The chemical problem at this site was to cover exposed greasy side chains while satisfying the polar and charged groups among them. The target was a DUF721 domain-containing protein from Bacteroidota, and the binder an antibody Fv. No binding was tested in the lab; all structures and outcomes came from computation.

Target: MRKSNEQSLGEVIQQFIKAYKIEDKITEVQINSAWGKVMGAQIQSFTEKIVFKDKVLTVYLRSAPLREELSMARTKIIEKLNEEVKKKAVKELVFK

Starting antibody: VH: QVQLQQPGAELVKPGTSMKLSCKASGYTSTDALMHWVKQRPGQGLEWIGMIVPESGNTKYNENFKSKATLTVDKSSSTAYMQFSSLTSEDSAVYYCVREDVLFPGFYSSGFYWGQGTTLTVSS VL: DIVLTQSPASLAVSLGQRATISCRASESVSVLGTDQLHWYQQKPGQPPKLLIFRASNLASGIPVRFSGSGSRTDFTLTINPVEADDVATYYCHQSFYFPATFGSGTKLEIK

The two are predicted to dock like this:
Amino acid sequence: MRKSNEQSLGEVIQQFIKAYKIEDKITEVQINSAWGKVMGAQIQSFTEKIVFKDKVLTVYLRSAPLREELSMARTKIIEKLNEEVKKKAVKELVFK
Amino acid sequence: QVQLQQPGAELVKPGTSMKLSCKASGYTSTDALMHWVKQRPGQGLEWIGMIVPESGNTKYNENFKSKATLTVDKSSSTAYMQFSSLTSEDSAVYYCVREDVLFPGFYSSGFYWGQGTTLTVSS
Amino acid sequence: DIVLTQSPASLAVSLGQRATISCRASESVSVLGTDQLHWYQQKPGQPPKLLIFRASNLASGIPVRFSGSGSRTDFTLTINPVEADDVATYYCHQSFYFPATFGSGTKLEIK
Repeated sequence: MRKSNEQSLGEVIQQFIKAYKIEDKITEVQINSAWGKVMGAQIQSFTEKIVFKDKVLTVYLRSAPLREELSMARTKIIEKLNEEVKKKAVKELVFK
Repeated sequence: QVQLQQPGAELVKPGTSMKLSCKASGYTSTDALMHWVKQRPGQGLEWIGMIVPESGNTKYNENFKSKATLTVDKSSSTAYMQFSSLTSEDSAVYYCVREDVLFPGFYSSGFYWGQGTTLTVSS
Repeated sequence: DIVLTQSPASLAVSLGQRATISCRASESVSVLGTDQLHWYQQKPGQPPKLLIFRASNLASGIPVRFSGSGSRTDFTLTINPVEADDVATYYCHQSFYFPATFGSGTKLEIK
């Protein structure tokens, strides 16, 4: 109960950790959704999976020609993804 | 030229499940999507979902996610849509549609429609 | 979801004249400069028939009197000159992102 106007230091730290983890999870969900919207349904359909961790987006594609084509546009794709989620979420983009 | 063969008509009772087929012929490319589309009599077109035949990847319209399951049998070049628990709201013509894509960019380059299966769900 | 608004819902055109059908998307349907917007003709009892793909590309076997134009959100199908065989319902379709969507249709009649 917060009627004493004081929380333990442990309680405050746990509230911070929960807030950061919730924000990170929201960003991960937003990036998953943004991939299809930025790249279109066809590229999304040929995407095997995506992994977003520590500001690095890794995209798994079976097509080697598609991986090469998208690698040449890496900077522009990062810009469009961050614009879609309205924050600087993606720092690096890797195709595998 | 791609040809998609669908059964012409199916008559079923409410509450049953069934599987509609779509057999492709005259085509060998792996850069394609297979879509399913619903059209009620005298009404517009409604996208159900798609499957990538080569990988099995699927995407569904949220309105159909609990109603339809898409699969492919590569050995027979046949796509399937399985319904769960049919109601009269499911009575419609169902089309399979093959979308071809082209490198570079993987943009839509063609759409080939089956003749459609008229499904009637009636007690 | 991307809503495609077709106008008019129906039109009647004299033989030999021009018919113009509009499709407006609620969001851009362009990916990397390519518009994923397509046009179909549908006659009763038949599947839709592809006329135009990616806004302006004429599908195989379609007469040059059919043409498409526009970009991003505003698209037009033009039939010039209109012939008796063109009596049908016309749909626009976006394949840009999921769920794929269709316009509500435009019914063309000869007056």

H: and L: mark the antibody's heavy and light chains, each numbered sequentially; unprefixed residues are the target's. In the starting model, the heavy chain covered S45, F46, P65 and L66, and both chains hydrogen-bonded to Q42.

The first variant, N to K at position H:57 in CDR-H2 and P to G at position H:104 in CDR-H3, was predicted to be harmless, leaving the running best unchanged. The lysine kept a backbone hydrogen bond to T47, traded that to S45 for one to Q44, and lay against S45. Glycine, like proline, only grazed E69, but H:G105 lost its backbone bond there.

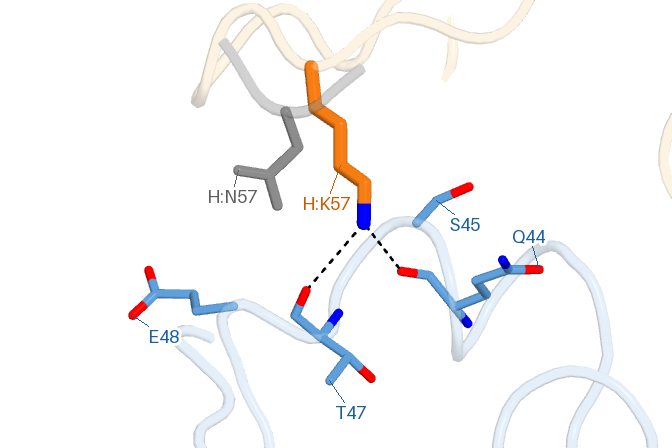
N to K at H:57 near Q44, S45, T47 and E48, with the old side chain gray, the new one orange and target residues blue. Dashes in these pictures mark polar contacts in a single prediction; the text follows the consensus of the predictions, so the two can differ.

L to F at position H:33 with F to W at position L:98 was predicted to be very harmful. No reliable binding mode emerged. The original residues rested on S45 and F46, and on A41 and Q44, respectively; either larger ring may have crowded the fit.

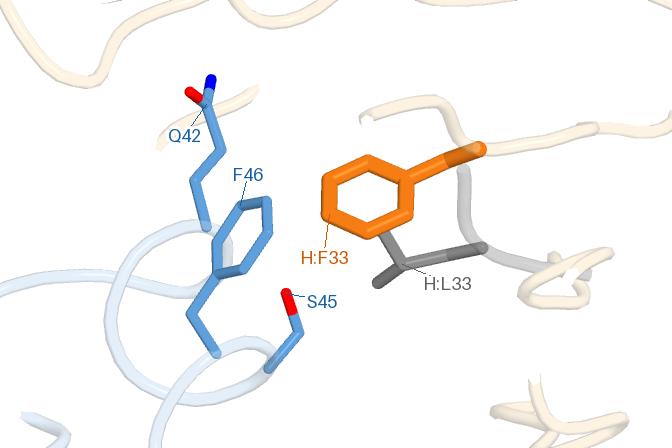
L to F at H:33 near Q42, S45 and F46.

Swapping S to H at position H:55 and E to L at position H:99 was also predicted to be severely harmful. The complex could not be modelled with confidence. The serine had only brushed E48 and R62, whereas the glutamate hydrogen-bonded to Q42, which a leucine side chain cannot do. That made H:99 the likelier culprit.

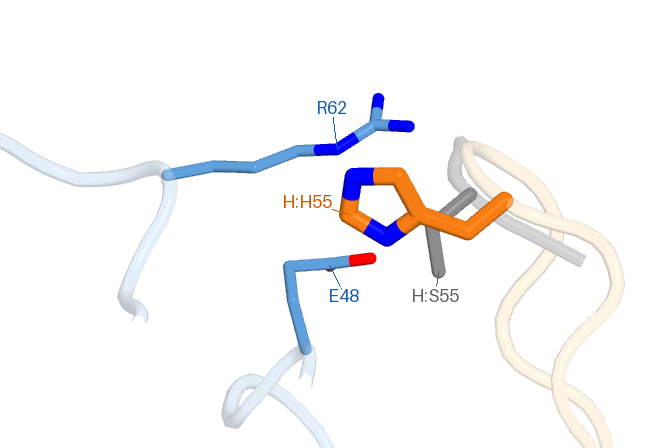
S to H at H:55 near E48 and R62, overlaid on the earlier pose.

E to D at position H:54 plus S to T at position L:95 came out harmless in the prediction and was not kept. The shorter acid still formed a salt bridge with R62, and H:S55 settled against that arginine. Threonine retained the backbone bond to Q42 and added further hydrogen bonding to it, without overall gain.

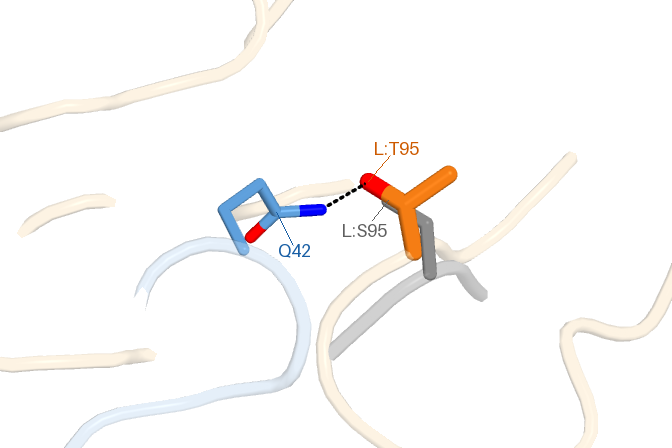
S to T at L:95 beside Q42.

For N to F at position H:57 with F to W at position L:96, the prediction was strongly harmful. The antibody's placement became uncertain. Phenylalanine could not reproduce the asparagine's bonds to the target backbone, and tryptophan may have disturbed the main-chain bond from L:96 to A41.

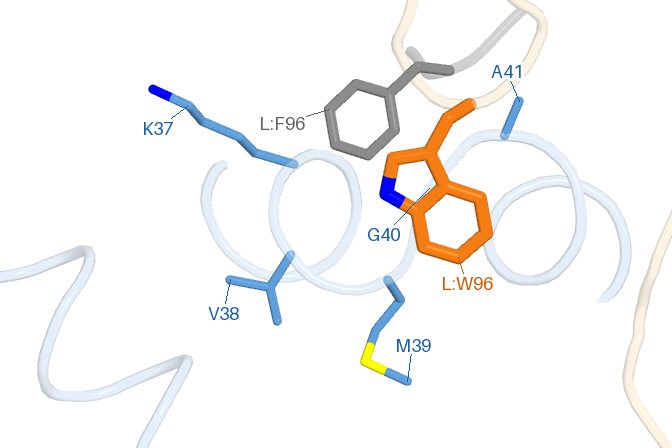
F to W at L:96 near target residues K37 through A41.

A lone swap, S to G at position L:95 in CDR-L3, was predicted to be highly harmful. It left no dependable pose. The serine had bonded to Q42 through its backbone, which glycine also has, so perhaps added flexibility unsettled the loop.

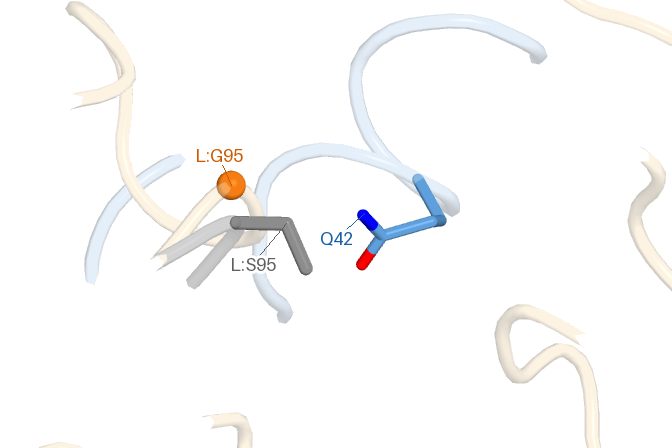
S to G at L:95 beside Q42, overlaid on the earlier pose.

D to Y at position H:31 in CDR-H1 and L to F at position L:32 in CDR-L1 were together predicted to be helpful, and became the running best. Where aspartate had skimmed F46, tyrosine packed against F46 and S63 and hydrogen-bonded to S63. Where leucine had made no lasting contact, phenylalanine met M39, K76 and K80. Lysine's long hydrocarbon stem can make a good surface for a ring.

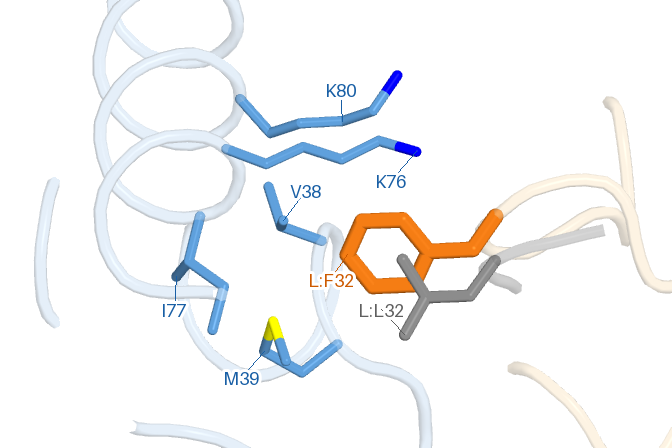
L to F at L:32 among V38, M39, K76, I77 and K80.

Within CDR-H3, P to L at position H:104 and F to N at position H:106 were predicted to be harmful. Leucine leaned on E69, but the small, polar asparagine gave up the ring's contact with L66. H:F103 shifted from P65 to I43, F46 and L66, while the H:E54 salt bridge and the H:G105 bond to E69 disappeared, suggesting a costly rearrangement.

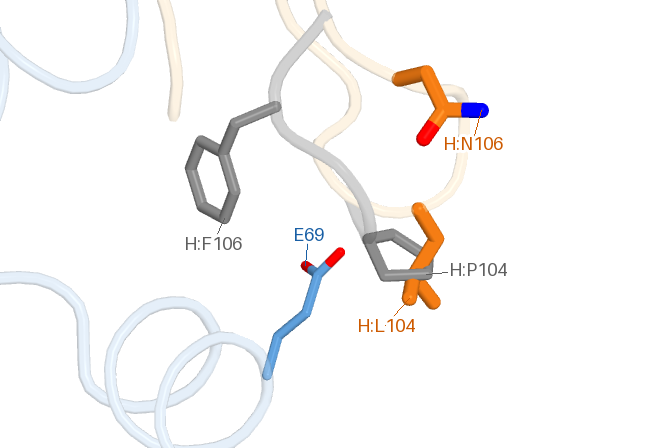
F to N at H:106 and P to L at H:104 near E69, with the old binder overlaid on the new pose.

The variant with E to R at position H:54 and S to A at position H:108 was predicted to be very harmful. No credible complex formed in the model. A positive charge replaced the acidic partner of R62, and the hydroxyl that bonded to Q42 was gone; either could have contributed.

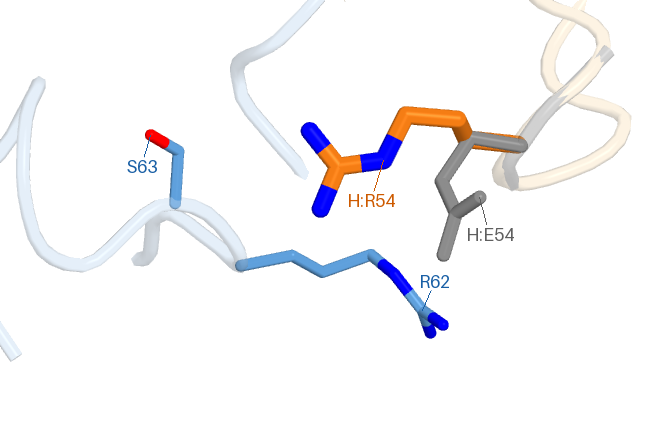
E to R at H:54 near R62 and S63, overlaid on the earlier pose.

F to V at position L:96 with Y to K at position L:97 was predicted to be harmless, and the running best stood. Valine preserved the main-chain bond to A41, and L:V31 took over the contact with G40. The lysine lost the tyrosine's packing on K37 and only grazed A41.

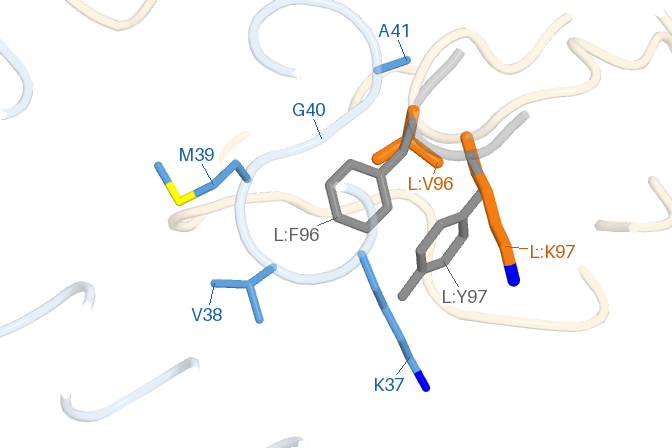
F to V at L:96 and Y to K at L:97 near K37 through A41.

Two earlier swaps then returned together, N to K at position H:57 and S to T at position L:95, and were predicted to be helpful. This became the running best. The lysine bonded to the backbone of Q44 and T47, replacing the asparagine's bonds to the S45 backbone and E48. Threonine held the backbone bond to Q42, and L:F98 left Q44. Lysine's reach may have suited those backbone groups, but neither swap was tested alone.

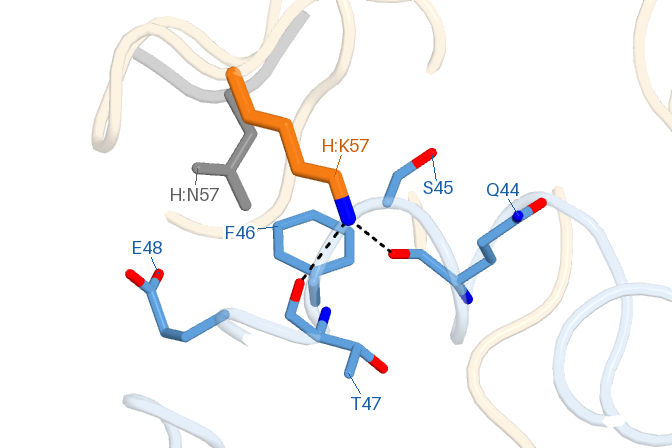
N to K at H:57 near Q44 through E48.

Reverting Y to D at position H:31 was predicted to be harmful. Packing on F46 and S63 and the hydrogen bond to S63 gave way to a faint touch on F46. This isolated the tyrosine as a contributor in its own right.

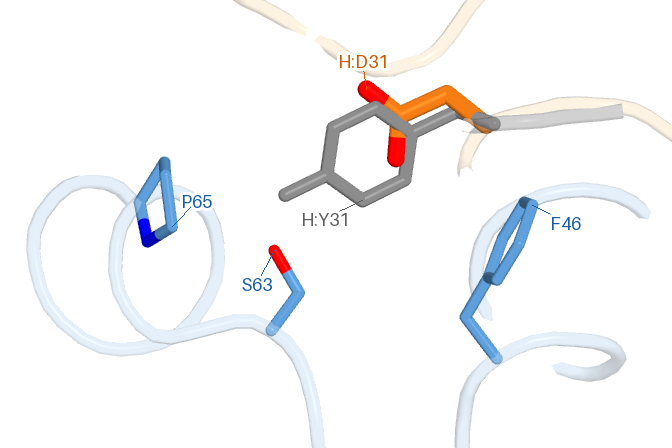
Y to D at H:31 near F46, S63 and P65.

On its own, P to G at position H:104 was predicted to be severely harmful. Neither residue did more than brush E69, yet H:G105 lost its bond to E69 and L:Q36 its bond to Q42, while H:F106 picked up E69 and L70. Proline may have braced the loop, although the first variant had tolerated glycine in a different background, so any such need depended on context.

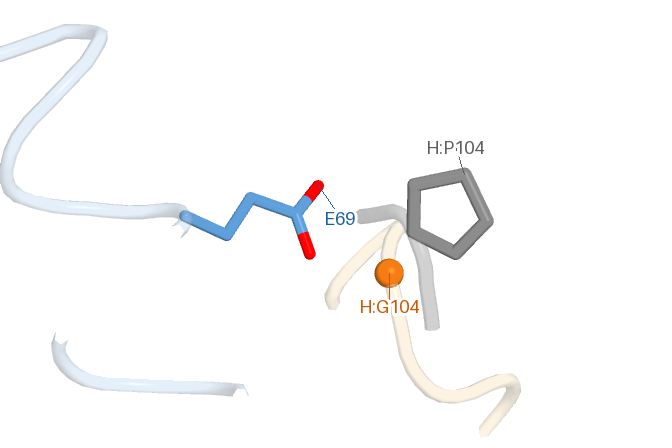
P to G at H:104 beside E69.

The prediction for E to F at position H:54 with F to M at position L:32 was harmful. The glutamate, only loosely touching F46 and R62 in this running best, gave way to a ring stacked against R62. Methionine kept K76 and K80 but missed M39, and H:S108 let go of Q42. A flexible chain perhaps covered that patch less well than a ring.

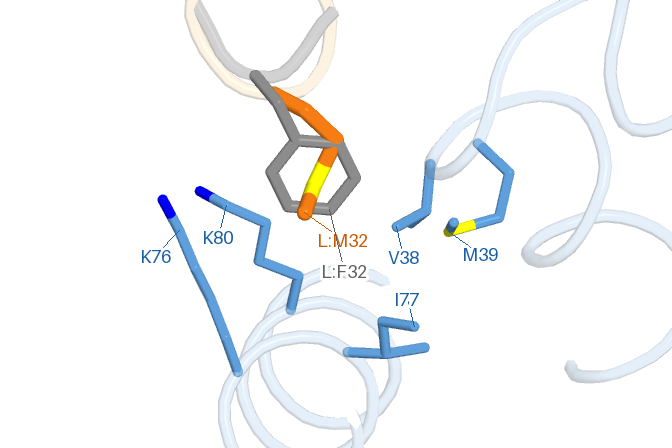
F to M at L:32 among V38, M39, K76, I77 and K80.

Y to H at position H:31 alongside F to M at position H:106 was likewise predicted to be harmful. Methionine maintained the packing on I43, F46 and L66. Histidine still met F46 but no longer reached S63, the more visible loss, though the blame could have been shared.

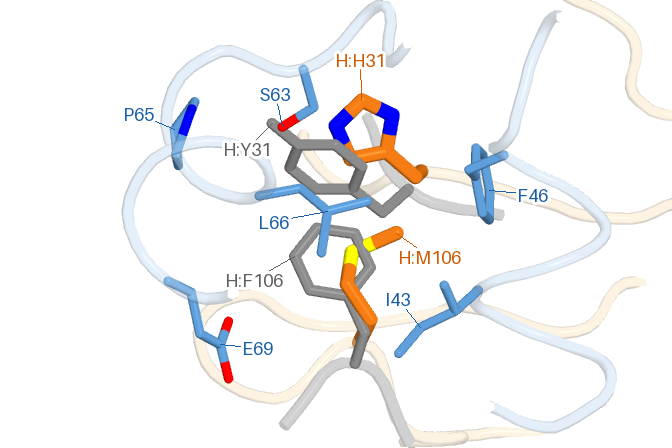
F to M at H:106 and Y to H at H:31 near I43, F46, S63 and L66.

The swap of F to K at position L:96 was predicted to be helpful and gave a new running best. The main-chain bond to A41 survived, L:V31 replaced the ring against G40, and H:K57 gained packing on S45. Lysine made no new contact itself, and valine had produced a similar local pattern, so the contacts did not fully explain the gain.

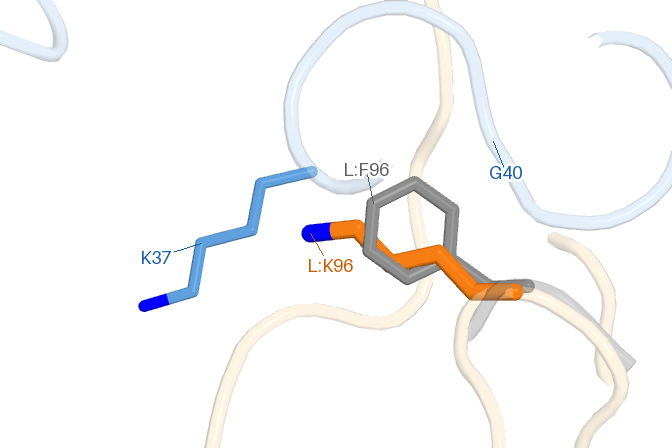
F to K at L:96 near K37 and G40.

Y to L at position H:107 was predicted to be harmless and was not carried forward. Neither side chain held the target steadily. The neighboring H:S108 lost its bond to Q42, apparently at little cost.

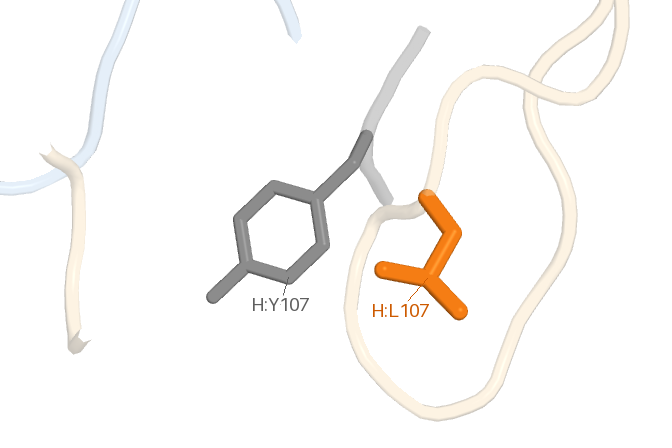
Y to L at H:107, with no target residue close enough to draw.

The best design overall carried H:Y31, H:K57, L:F32, L:T95 and L:K96. It was predicted to bind far better than the start, with a confidently modelled interface.

Final antibody: VH: QVQLQQPGAELVKPGTSMKLSCKASGYTSTYALMHWVKQRPGQGLEWIGMIVPESGKTKYNENFKSKATLTVDKSSSTAYMQFSSLTSEDSAVYYCVREDVLFPGFYSSGFYWGQGTTLTVSS VL: DIVLTQSPASLAVSLGQRATISCRASESVSVFGTDQLHWYQQKPGQPPKLLIFRASNLASGIPVRFSGSGSRTDFTLTINPVEADDVATYYCHQTKYFPATFGSGTKLEIK

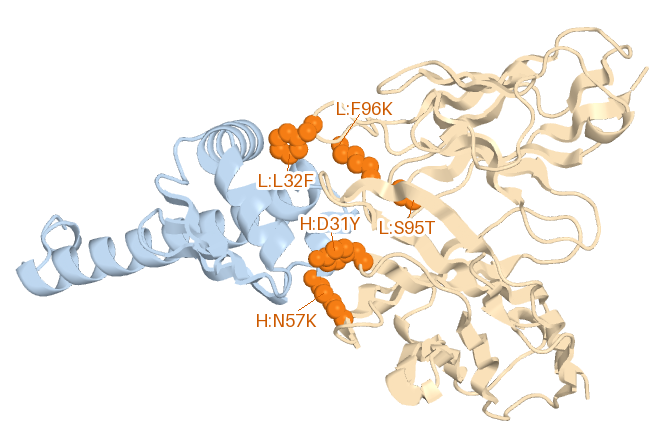
The final complex, target pale blue and binder pale orange, with side chains changed from the start as orange spheres.

So what did this target want? The predictions favored nonpolar cover for F46, I43, P65 and L66, supplied by H:L33, H:V52, H:V101, H:F103 and H:F106. At H:31 they favored tyrosine, able both to pack on F46 and to bond to S63. At L:32, phenylalanine against M39, K76 and K80 appeared suitable, though it was never isolated.

On the polar side, the favored design surrounded Q42 with H:E99, H:S108, L:Q36 and the backbone of L:T95. It offered R62 an acid at H:54 and the target backbone a lysine at H:57. At L:96 the bond to A41 came from the main chain, and lysine outdid phenylalanine.

The predictions argued against glycine at L:95 and, in the improved background, at H:104. With less certainty, because the swaps came in pairs, they discouraged bulkier rings at H:33, H:57, L:96 and L:98, a positive charge facing R62, a small polar residue at H:106, and a nonpolar one at H:99.